# Replacements in a nanobody against a Porticoccaceae pseudouridine synthase

The starting design is a nanobody (VHH) modeled against a pseudouridine synthase from an unclassified Porticoccaceae bacterium, possibly just one domain of it. All structures here are computed, and every effect on binding is a prediction drawn from them, not a measurement.

Target sequence: MKERYDRINVMLDALEAELRSAHLWDAEKPSEEDLRSIEPFAVDKLSFNQWLQFIFIQRIRATCEQKGSLPGVCSISPMAEEFYQAKEVDASKIIKLLASIDDLITNA

Starting nanobody: QVQLQESGGGLVQAGGSLRLSCTVSGRTSRFRTDGWFRQAAGKGREFVAAMESPVLMIYHTDSVKGRFTISKDSAKNTMYLQMNSLKPEDTAVYYCAHGGVSLEYYEPSSYANWGQGTQVTVSS

Structure prediction before any mutation:
Amino acid sequence: MKERYDRINVMLDALEAELRSAHLWDAEKPSEEDLRSIEPFAVDKLSFNQWLQFIFIQRIRATCEQKGSLPGVCSISPMAEEFYQAKEVDASKIIKLLASIDDLITNA
Amino acid sequence: QVQLQESGGGLVQAGGSLRLSCTVSGRTSRFRTDGWFRQAAGKGREFVAAMESPVLMIYHTDSVKGRFTISKDSAKNTMYLQMNSLKPEDTAVYYCAHGGVSLEYYEPSSYANWGQGTQVTVSS
Repeated sequence: MKERYDRINVMLDALEAELRSAHLWDAEKPSEEDLRSIEPFAVDKLSFNQWLQFIFIQRIRATCEQKGSLPGVCSISPMAEEFYQAKEVDASKIIKLLASIDDLITNA
Repeated sequence: QVQLQESGGGLVQAGGSLRLSCTVSGRTSRFRTDGWFRQAAGKGREFVAAMESPVLMIYHTDSVKGRFTISKDSAKNTMYLQMNSLKPEDTAVYYCAHGGVSLEYYEPSSYANWGQGTQVTVSS
């Protein structure tokens, strides 16, 4: 319980650090209206990086802070692998961290 | 326009199982949150389970964790809620919802589209 939240937070901090080091951490977040847009904006404009930074990390940190229910299944790393391969960015550390986070959330 | 149609509700004895289906038609976004909610008589709509796509993330409310499973068949544009080990407390009208805000997957007000609901009654 407490140990699980602490371990997840350590991994999320490491993930943020790697994203910042790779210049994949944006300073300005999308508006609430842009995040709520589910039709053309989400289909065409929301990148995997924006989802990761502004939706996933924020939600899991808030869940851990509130000691709330974590996802029962988390499988982000396959999409991360696909996304970064197409961009020709060396994201091997980011992908490994995401795989570890997937495993910790799903199997803990 | 997105339209949702639930099916699979009914009467079942405690300990039994049901599978609800929600067929989604119309244009949907790539990153989306879909969910199941329920409403018992005299109560508000309560979060049951949610699924995020295309990354796979699944959430369940604590009282159904381990008993209910949300899944999707993309070829049929159909979302499912498999309900096992049913209890009388699970008696409610079950709604599927589409177009939720990922940060607020548990909030009914964050979903853009709803089905009409299907009754699930669990007898003791």

Numbering is sequential along each chain and follows no antibody scheme. The nanobody's CDR2 pairs its backbone with a target strand at Gly72, Val73 and Ser75, while laying side chains against a hydrophobic patch that includes Phe48, Trp51, Phe56, Ile76 and Met79. CDR1 touches target Ile38, Trp51 and Met79, and CDR3 reaches target Arg36 and Ile55. Nanobody Glu52, Tyr59, Ser102 and Tyr105 surround target Arg59.

Each round changes the nanobody and is compared with the baseline, the best design up to that point.

## Round 1: valine 55 to leucine, methionine 57 to tyrosine

The predicted effect of replacing valine 55 with leucine and methionine 57 with tyrosine is strongly unfavorable for binding. In the baseline, these CDR2 residues share target Trp51 and Ile76, with Val55 also against Phe48 and Met79, and Met57 against Phe56, Pro71 and Cys74. The variant cannot be placed reliably on the target. Larger side chains may overfill this patch, but neither replacement can be blamed individually. Both are dropped.

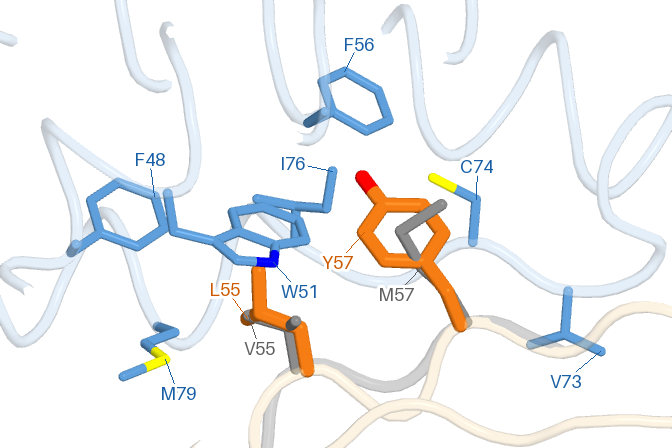
Valine 55 to leucine and methionine 57 to tyrosine, overlaid on the earlier pose, with old side chains gray, new ones orange, and target residues including Phe48, Trp51 and Phe56 blue. The close-ups each come from a single predicted structure, whose polar contacts are dashed; the description keeps to bonds found in a majority of the models.

## Round 2: leucine 56 to tryptophan

With leucine 56 changed to tryptophan, predicted affinity is compromised. Leu56 rests on target Val73 and Ser75 and hydrogen-bonds to Ser75, backbone to backbone. With tryptophan, no dependable pose emerges, perhaps because the broad ring disturbs that pairing. Leucine stays.

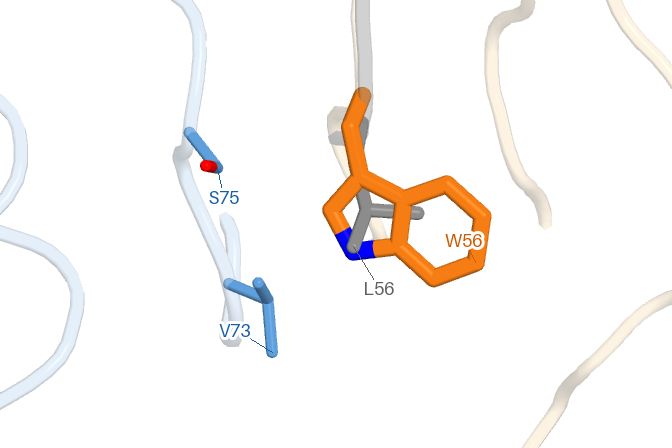
Leucine 56 to tryptophan beside target Val73 and Ser75.

## Round 3: serine 29 to proline

Changing serine 29 to proline gives an increase in predicted binding. Either residue lies against target Ile38, but with proline, nanobody Arg30 gains a salt bridge to target Asp44 and nanobody Val101 a backbone hydrogen bond to target Leu35. Proline restricts the backbone and may settle CDR1 into a useful shape. It enters the baseline.

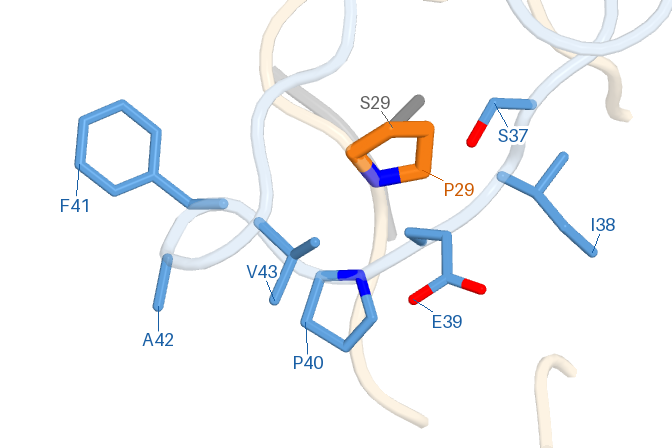
Serine 29 to proline near target Ser37, Ile38 and Pro40.

## Round 4: glutamate 107 to alanine

Modeled binding remains comparable after glutamate 107 becomes alanine. Neither side chain at this CDR3 position makes lasting contact with the target, so the charge appears dispensable. The baseline is unchanged.

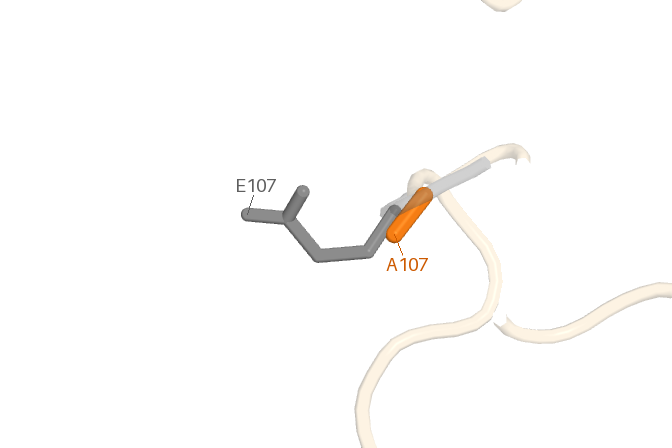
Glutamate 107 to alanine, with no target residue near enough to show.

## Round 5: serine 102 to threonine

Putting threonine in place of serine 102 leaves the predicted grip about the same. Both hydrogen-bond to target Arg59 through their backbone, which an added methyl group need not disturb. Elsewhere, target Asp44 trades its salt bridge with nanobody Arg30 for hydrogen bonds to the CDR1 backbone. Serine is retained.

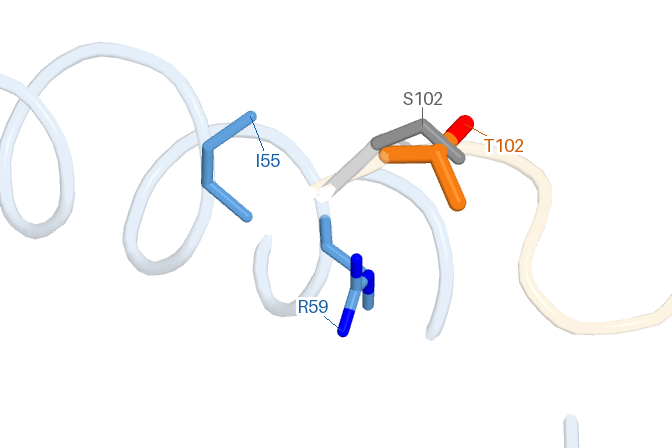
Serine 102 to threonine beside target Ile55 and Arg59.

## Round 6: phenylalanine 31 to threonine

Phenylalanine 31 to threonine is predicted to be unfavorable for binding. The CDR1 ring lies against target Ser47, Phe48, Trp51 and Met79, whereas threonine only grazes target Phe41. The pose shifts, and CDR1 loses its contacts with target Ile38, Pro40 and Asp44. A small polar residue seems unable to anchor the loop, and it is not kept.

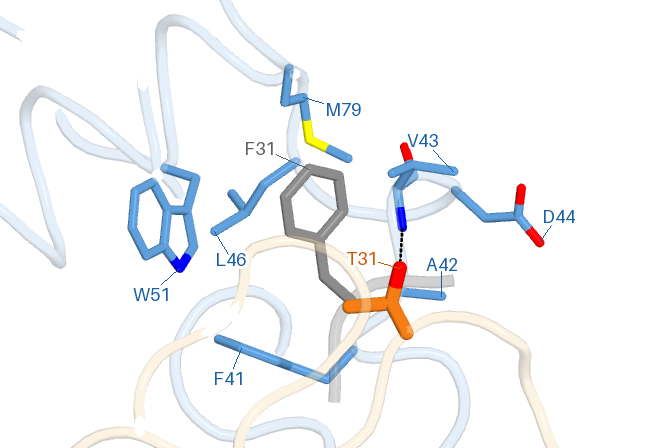
Phenylalanine 31 to threonine among target Phe41, Asp44, Trp51 and Met79.

## Round 7: phenylalanine 31 to methionine

Predicted affinity is compromised when phenylalanine 31 becomes methionine. Methionine still reaches target Trp51, and its backbone hydrogen-bonds to Asp44, but it gives up Ser47, Phe48 and Met79. Neighboring CDR1 residues lose the same contacts as with threonine. Hydrophobicity alone appears insufficient, suggesting that the site suits a broad, flat ring. Phenylalanine stays.

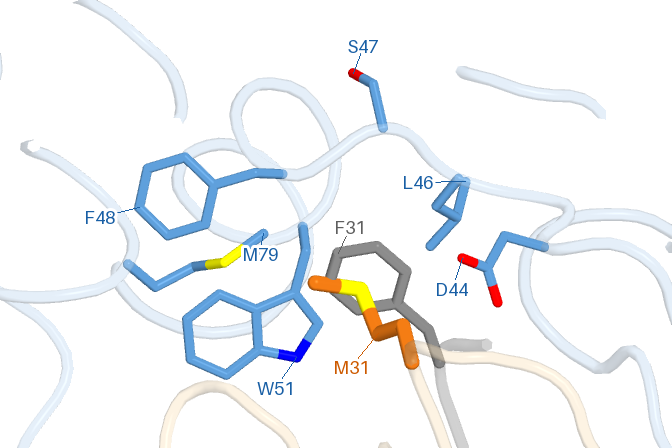
Phenylalanine 31 to methionine beside target Asp44, Phe48, Trp51 and Met79.

## Round 8: serine 110 to aspartate

Serine 110 to aspartate brings essentially no change in predicted binding. Both residues only skim target Arg36, so the new negative charge yields no salt bridge. Nanobody Leu103 gains a backbone hydrogen bond to target Arg59, while the bridge from nanobody Arg30 to target Asp44 disappears. The replacement is not adopted.

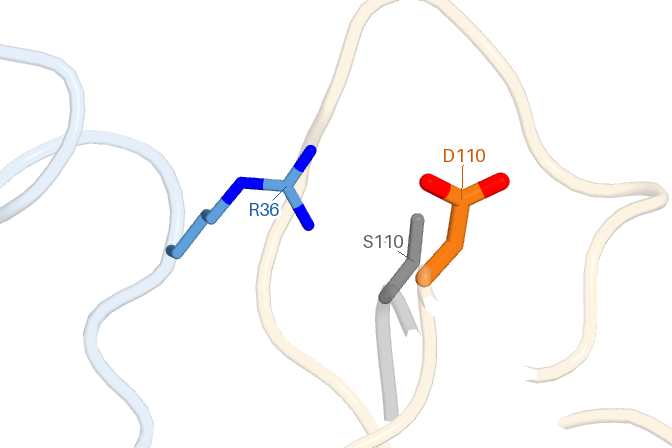
Serine 110 to aspartate near target Arg36.

## Round 9: aspartate 34 to asparagine, glutamate 104 to tyrosine

Modeled binding improves after aspartate 34 becomes asparagine and glutamate 104 becomes tyrosine. Position 34 makes no persistent target contact, and position 104 only brushes target Arg36, before or after. Nanobody Val101 picks up target Leu46, while CDR1 loses contacts with target Ile38, Pro40 and Asp44. These shifts do not explain the gain. Removing negative charge may help, but neither replacement is tested alone. Both join the baseline.

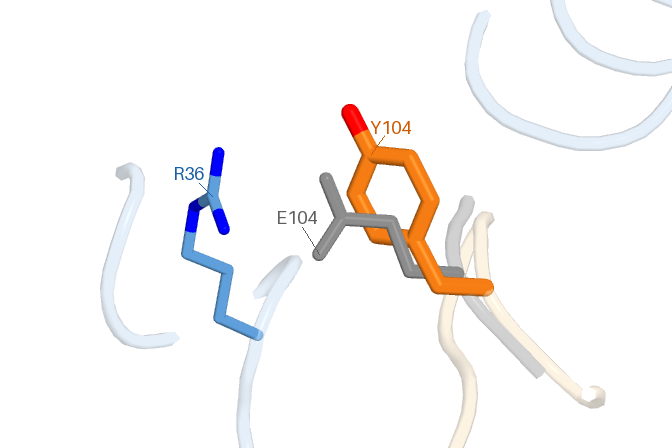
Glutamate 104 to tyrosine near target Arg36.

## Round 10: methionine 57 to leucine

Swapping methionine 57 for leucine leaves the expected grip about level. Leucine meets the same target residues: Trp51, Phe56, Pro71, Cys74 and Ile76. A nonpolar side chain of similar volume seems to fill this space equally well. The baseline keeps methionine.

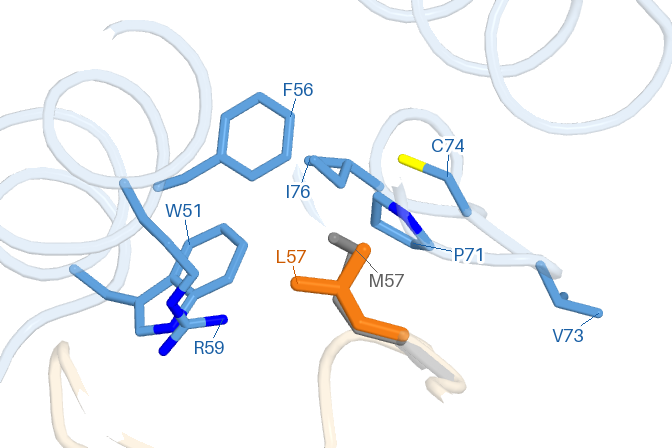
Methionine 57 to leucine among target Trp51, Phe56, Pro71, Cys74 and Ile76.

## Round 11: asparagine 113 to serine

The predicted effect of asparagine 113 to serine is neutral. Neither residue engages the target steadily, and nanobody Val101 lets go of target Leu46 at no apparent cost. Asparagine remains.

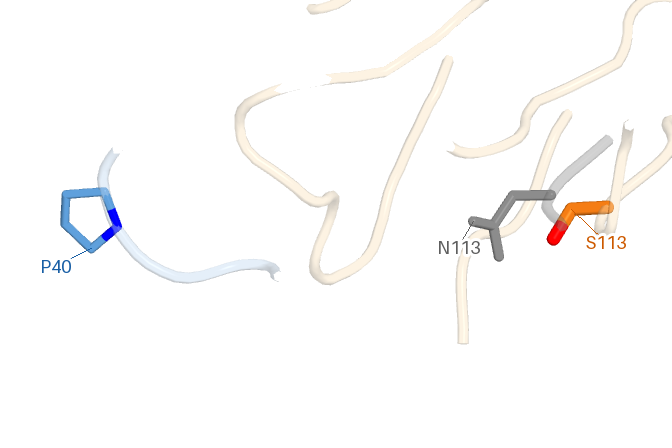
Asparagine 113 to serine, with target Pro40 nearby.

## Round 12: threonine 28 to tryptophan, methionine 57 to valine

With threonine 28 changed to tryptophan and methionine 57 to valine, predicted affinity is compromised. Position 28 has no stable target contact in either form. Val57 keeps only target Pro71, losing Trp51, Phe56, Cys74 and Ile76, and nanobody Val101 also loses packing. New CDR1 contacts with target Ser37, Phe41 and Asp44 do not make up the difference. Valine is plausibly too short, though the tryptophan may contribute. Neither is kept.

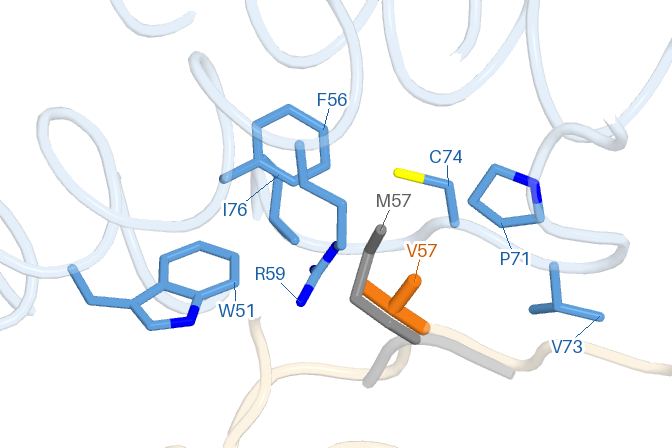
Methionine 57 to valine among target Trp51, Phe56, Pro71 and Cys74.

## Round 13: proline 29 to arginine

Proline 29 to arginine produces no appreciable change in computed binding. Proline now rests on target Pro40, whereas arginine hydrogen-bonds to the side chain and backbone of target Ser37. Polar contacts apparently can substitute for packing here, so proline's rigidity is not the only way to improve on serine. Proline stays in the baseline.

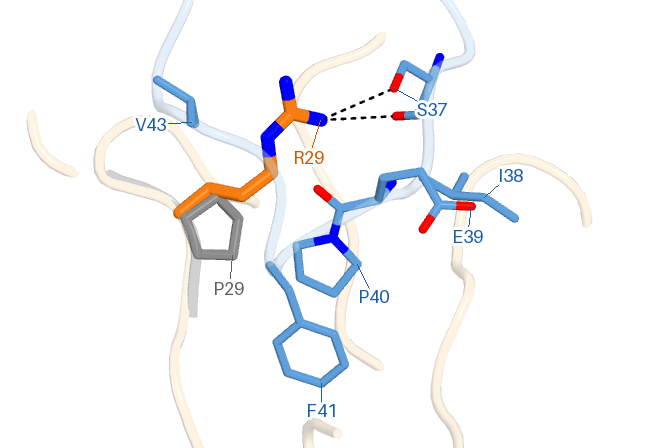
Proline 29 to arginine near target Ser37, Ile38 and Pro40.

## Round 14: tyrosine 59 to valine

Modeled binding deteriorates sharply after tyrosine 59 becomes valine. The tyrosine hydrogen-bonds to target Arg59 and lies against target Pro71. Valine preserves the Pro71 contact but has neither the reach nor the hydroxyl for the hydrogen bond. Target Arg59 gains other partners, nanobody Met57 and Ser102, but these do not appear to compensate. Tyrosine is retained.

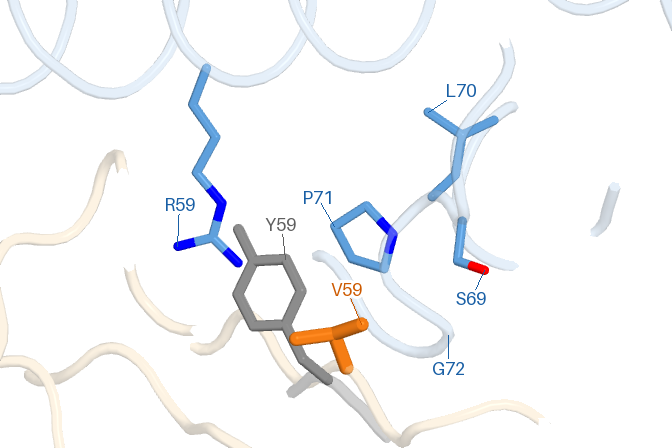
Tyrosine 59 to valine beside target Arg59, Leu70 and Pro71.

## Round 15: glycine 100 to alanine

Introducing alanine at glycine 100 improves the predicted grip on the target. Glycine hardly reaches target Ser37 and Ile38, while alanine packs against target Arg36. Nanobody Phe31 takes over the target Leu46 contact from Val101, and nanobody Met57 loses target Ile76. The methyl group probably adds contact surface and may also stiffen CDR3. Alanine is carried forward.

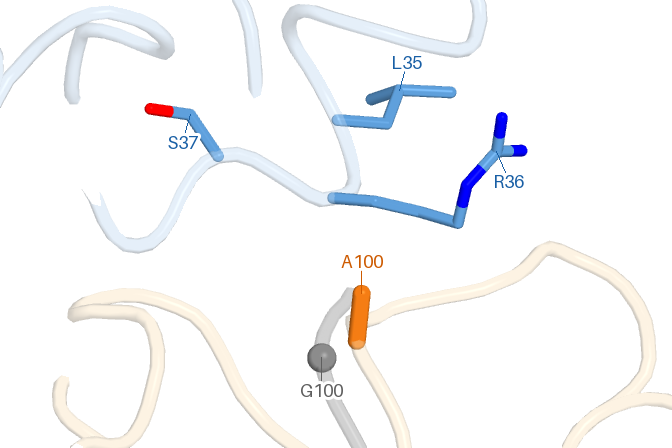
Glycine 100 to alanine beside target Leu35, Arg36 and Ser37.

## Round 16: valine 55 to isoleucine

Valine 55 to isoleucine is predicted to be neutral for binding. Both pack against target Phe48, Trp51, Ile76 and Met79. The site thus appears to accept an extra carbon on a beta-branched side chain, although this does not settle whether leucine contributed to the loss in round 1. Valine stays.

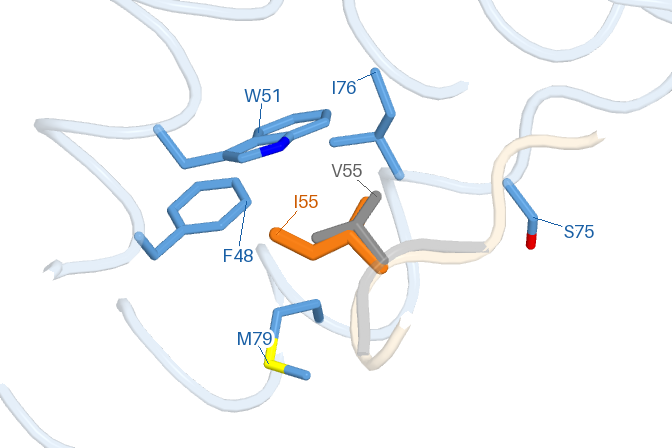
Valine 55 to isoleucine among target Phe48, Trp51, Ile76 and Met79.

## Round 17: tyrosine 59 to lysine

Predicted affinity is severely compromised by tyrosine 59 to lysine. The baseline tyrosine hydrogen-bonds to target Arg59 and packs against target Leu70 and Pro71, while the lysine variant has no trustworthy pose. Like valine, lysine lacks the ring and hydroxyl, and it would also bring positive charge near the arginine. It is discarded.

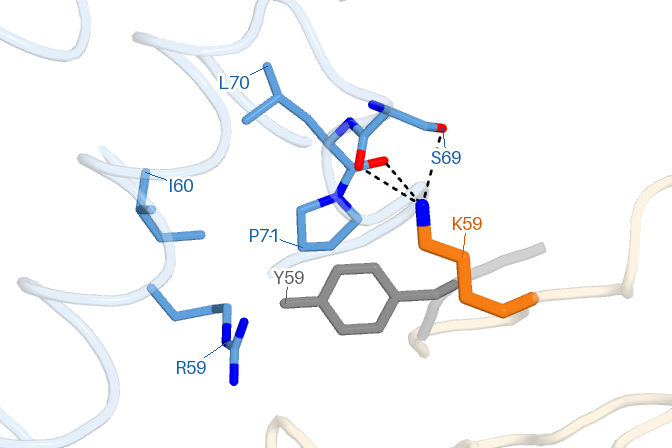
Tyrosine 59 to lysine near target Arg59, Leu70 and Pro71.

## Round 18: isoleucine 58 to tyrosine

Isoleucine 58 to tyrosine gives a decrease in predicted binding. Both residues pair through the backbone with target Gly72 and Val73 and pack on Val73, so the contacts leave the loss unexplained. Beta-branched isoleucine may simply support the extended backbone better. It remains in place.

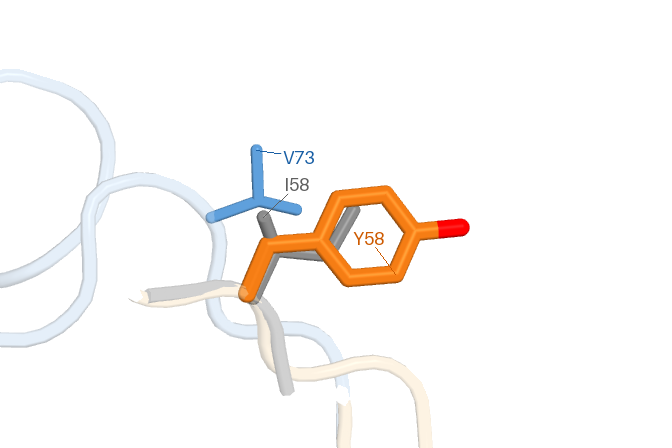
Isoleucine 58 to tyrosine against target Val73.

## Round 19: threonine 28 to aspartate

Modeled binding deteriorates greatly after threonine 28 becomes aspartate. Threonine only grazes target Ile38, and aspartate finds no lasting partner. Nanobody Phe31 loses target Leu46 and nanobody Tyr59 gains packing on target Arg59, changes too modest to explain such a drop. An altered CDR1 shape is possible, as it is with tryptophan in round 12. Threonine is kept.

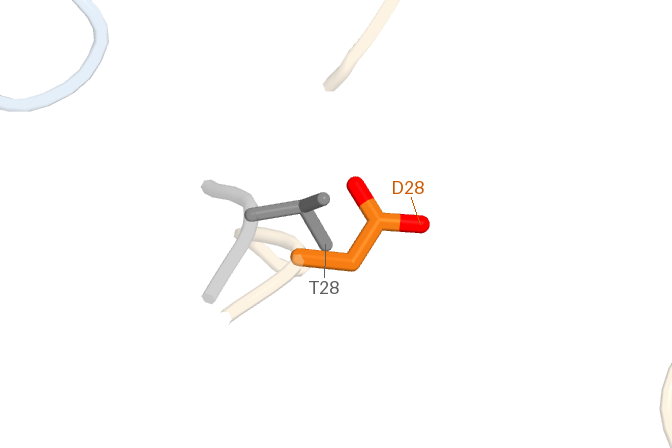
Threonine 28 to aspartate, with the old nanobody overlaid on the new pose and no target residue near enough to show.

## The final design

The best design is the baseline from round 15, which carries serine 29 to proline, aspartate 34 to asparagine, glycine 100 to alanine and glutamate 104 to tyrosine. It is predicted to bind far better than the starting nanobody, and its interface is modeled with confidence.

Final nanobody: QVQLQESGGGLVQAGGSLRLSCTVSGRTPRFRTNGWFRQAAGKGREFVAAMESPVLMIYHTDSVKGRFTISKDSAKNTMYLQMNSLKPEDTAVYYCAHGAVSLYYYEPSSYANWGQGTQVTVSS

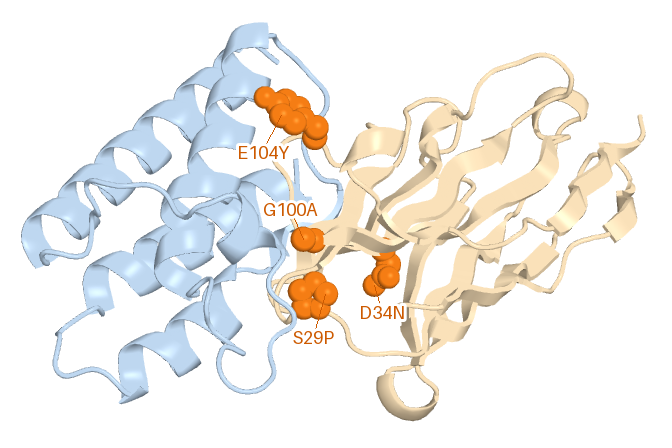
The final complex, with the target pale blue, the nanobody pale orange, and side chains that differ from the start as orange spheres.

## What the predictions favor for this target

The predictions favor thorough coverage of the hydrophobic patch around target Trp51. On the nanobody, that means an aromatic ring at position 31, valine or isoleucine at 55, and methionine or leucine at 57. Threonine and methionine fall short at 31, and tyrosine or valine at 57 is suspect, though each appears only in a paired replacement.

Along the target strand from Gly72 to Ser75, the models prefer nanobody Leu56 and Ile58 to the bulky aromatics tried there. Target Arg59 is best served by nanobody Tyr59, with valine and lysine both very costly. The final design also gives that arginine a salt bridge from nanobody Glu52 and a backbone hydrogen bond from Ser102.

At the rim, the predictions favor proline or arginine at nanobody position 29, alanine over glycine at 100, and Asn34 with Tyr104 as a pair. Positions 102, 107, 110 and 113 tolerate the replacements tried, and the salt bridge to target Asp44 appears dispensable. Aspartate at nanobody position 28 is one to avoid, even though that position has little direct contact with the target.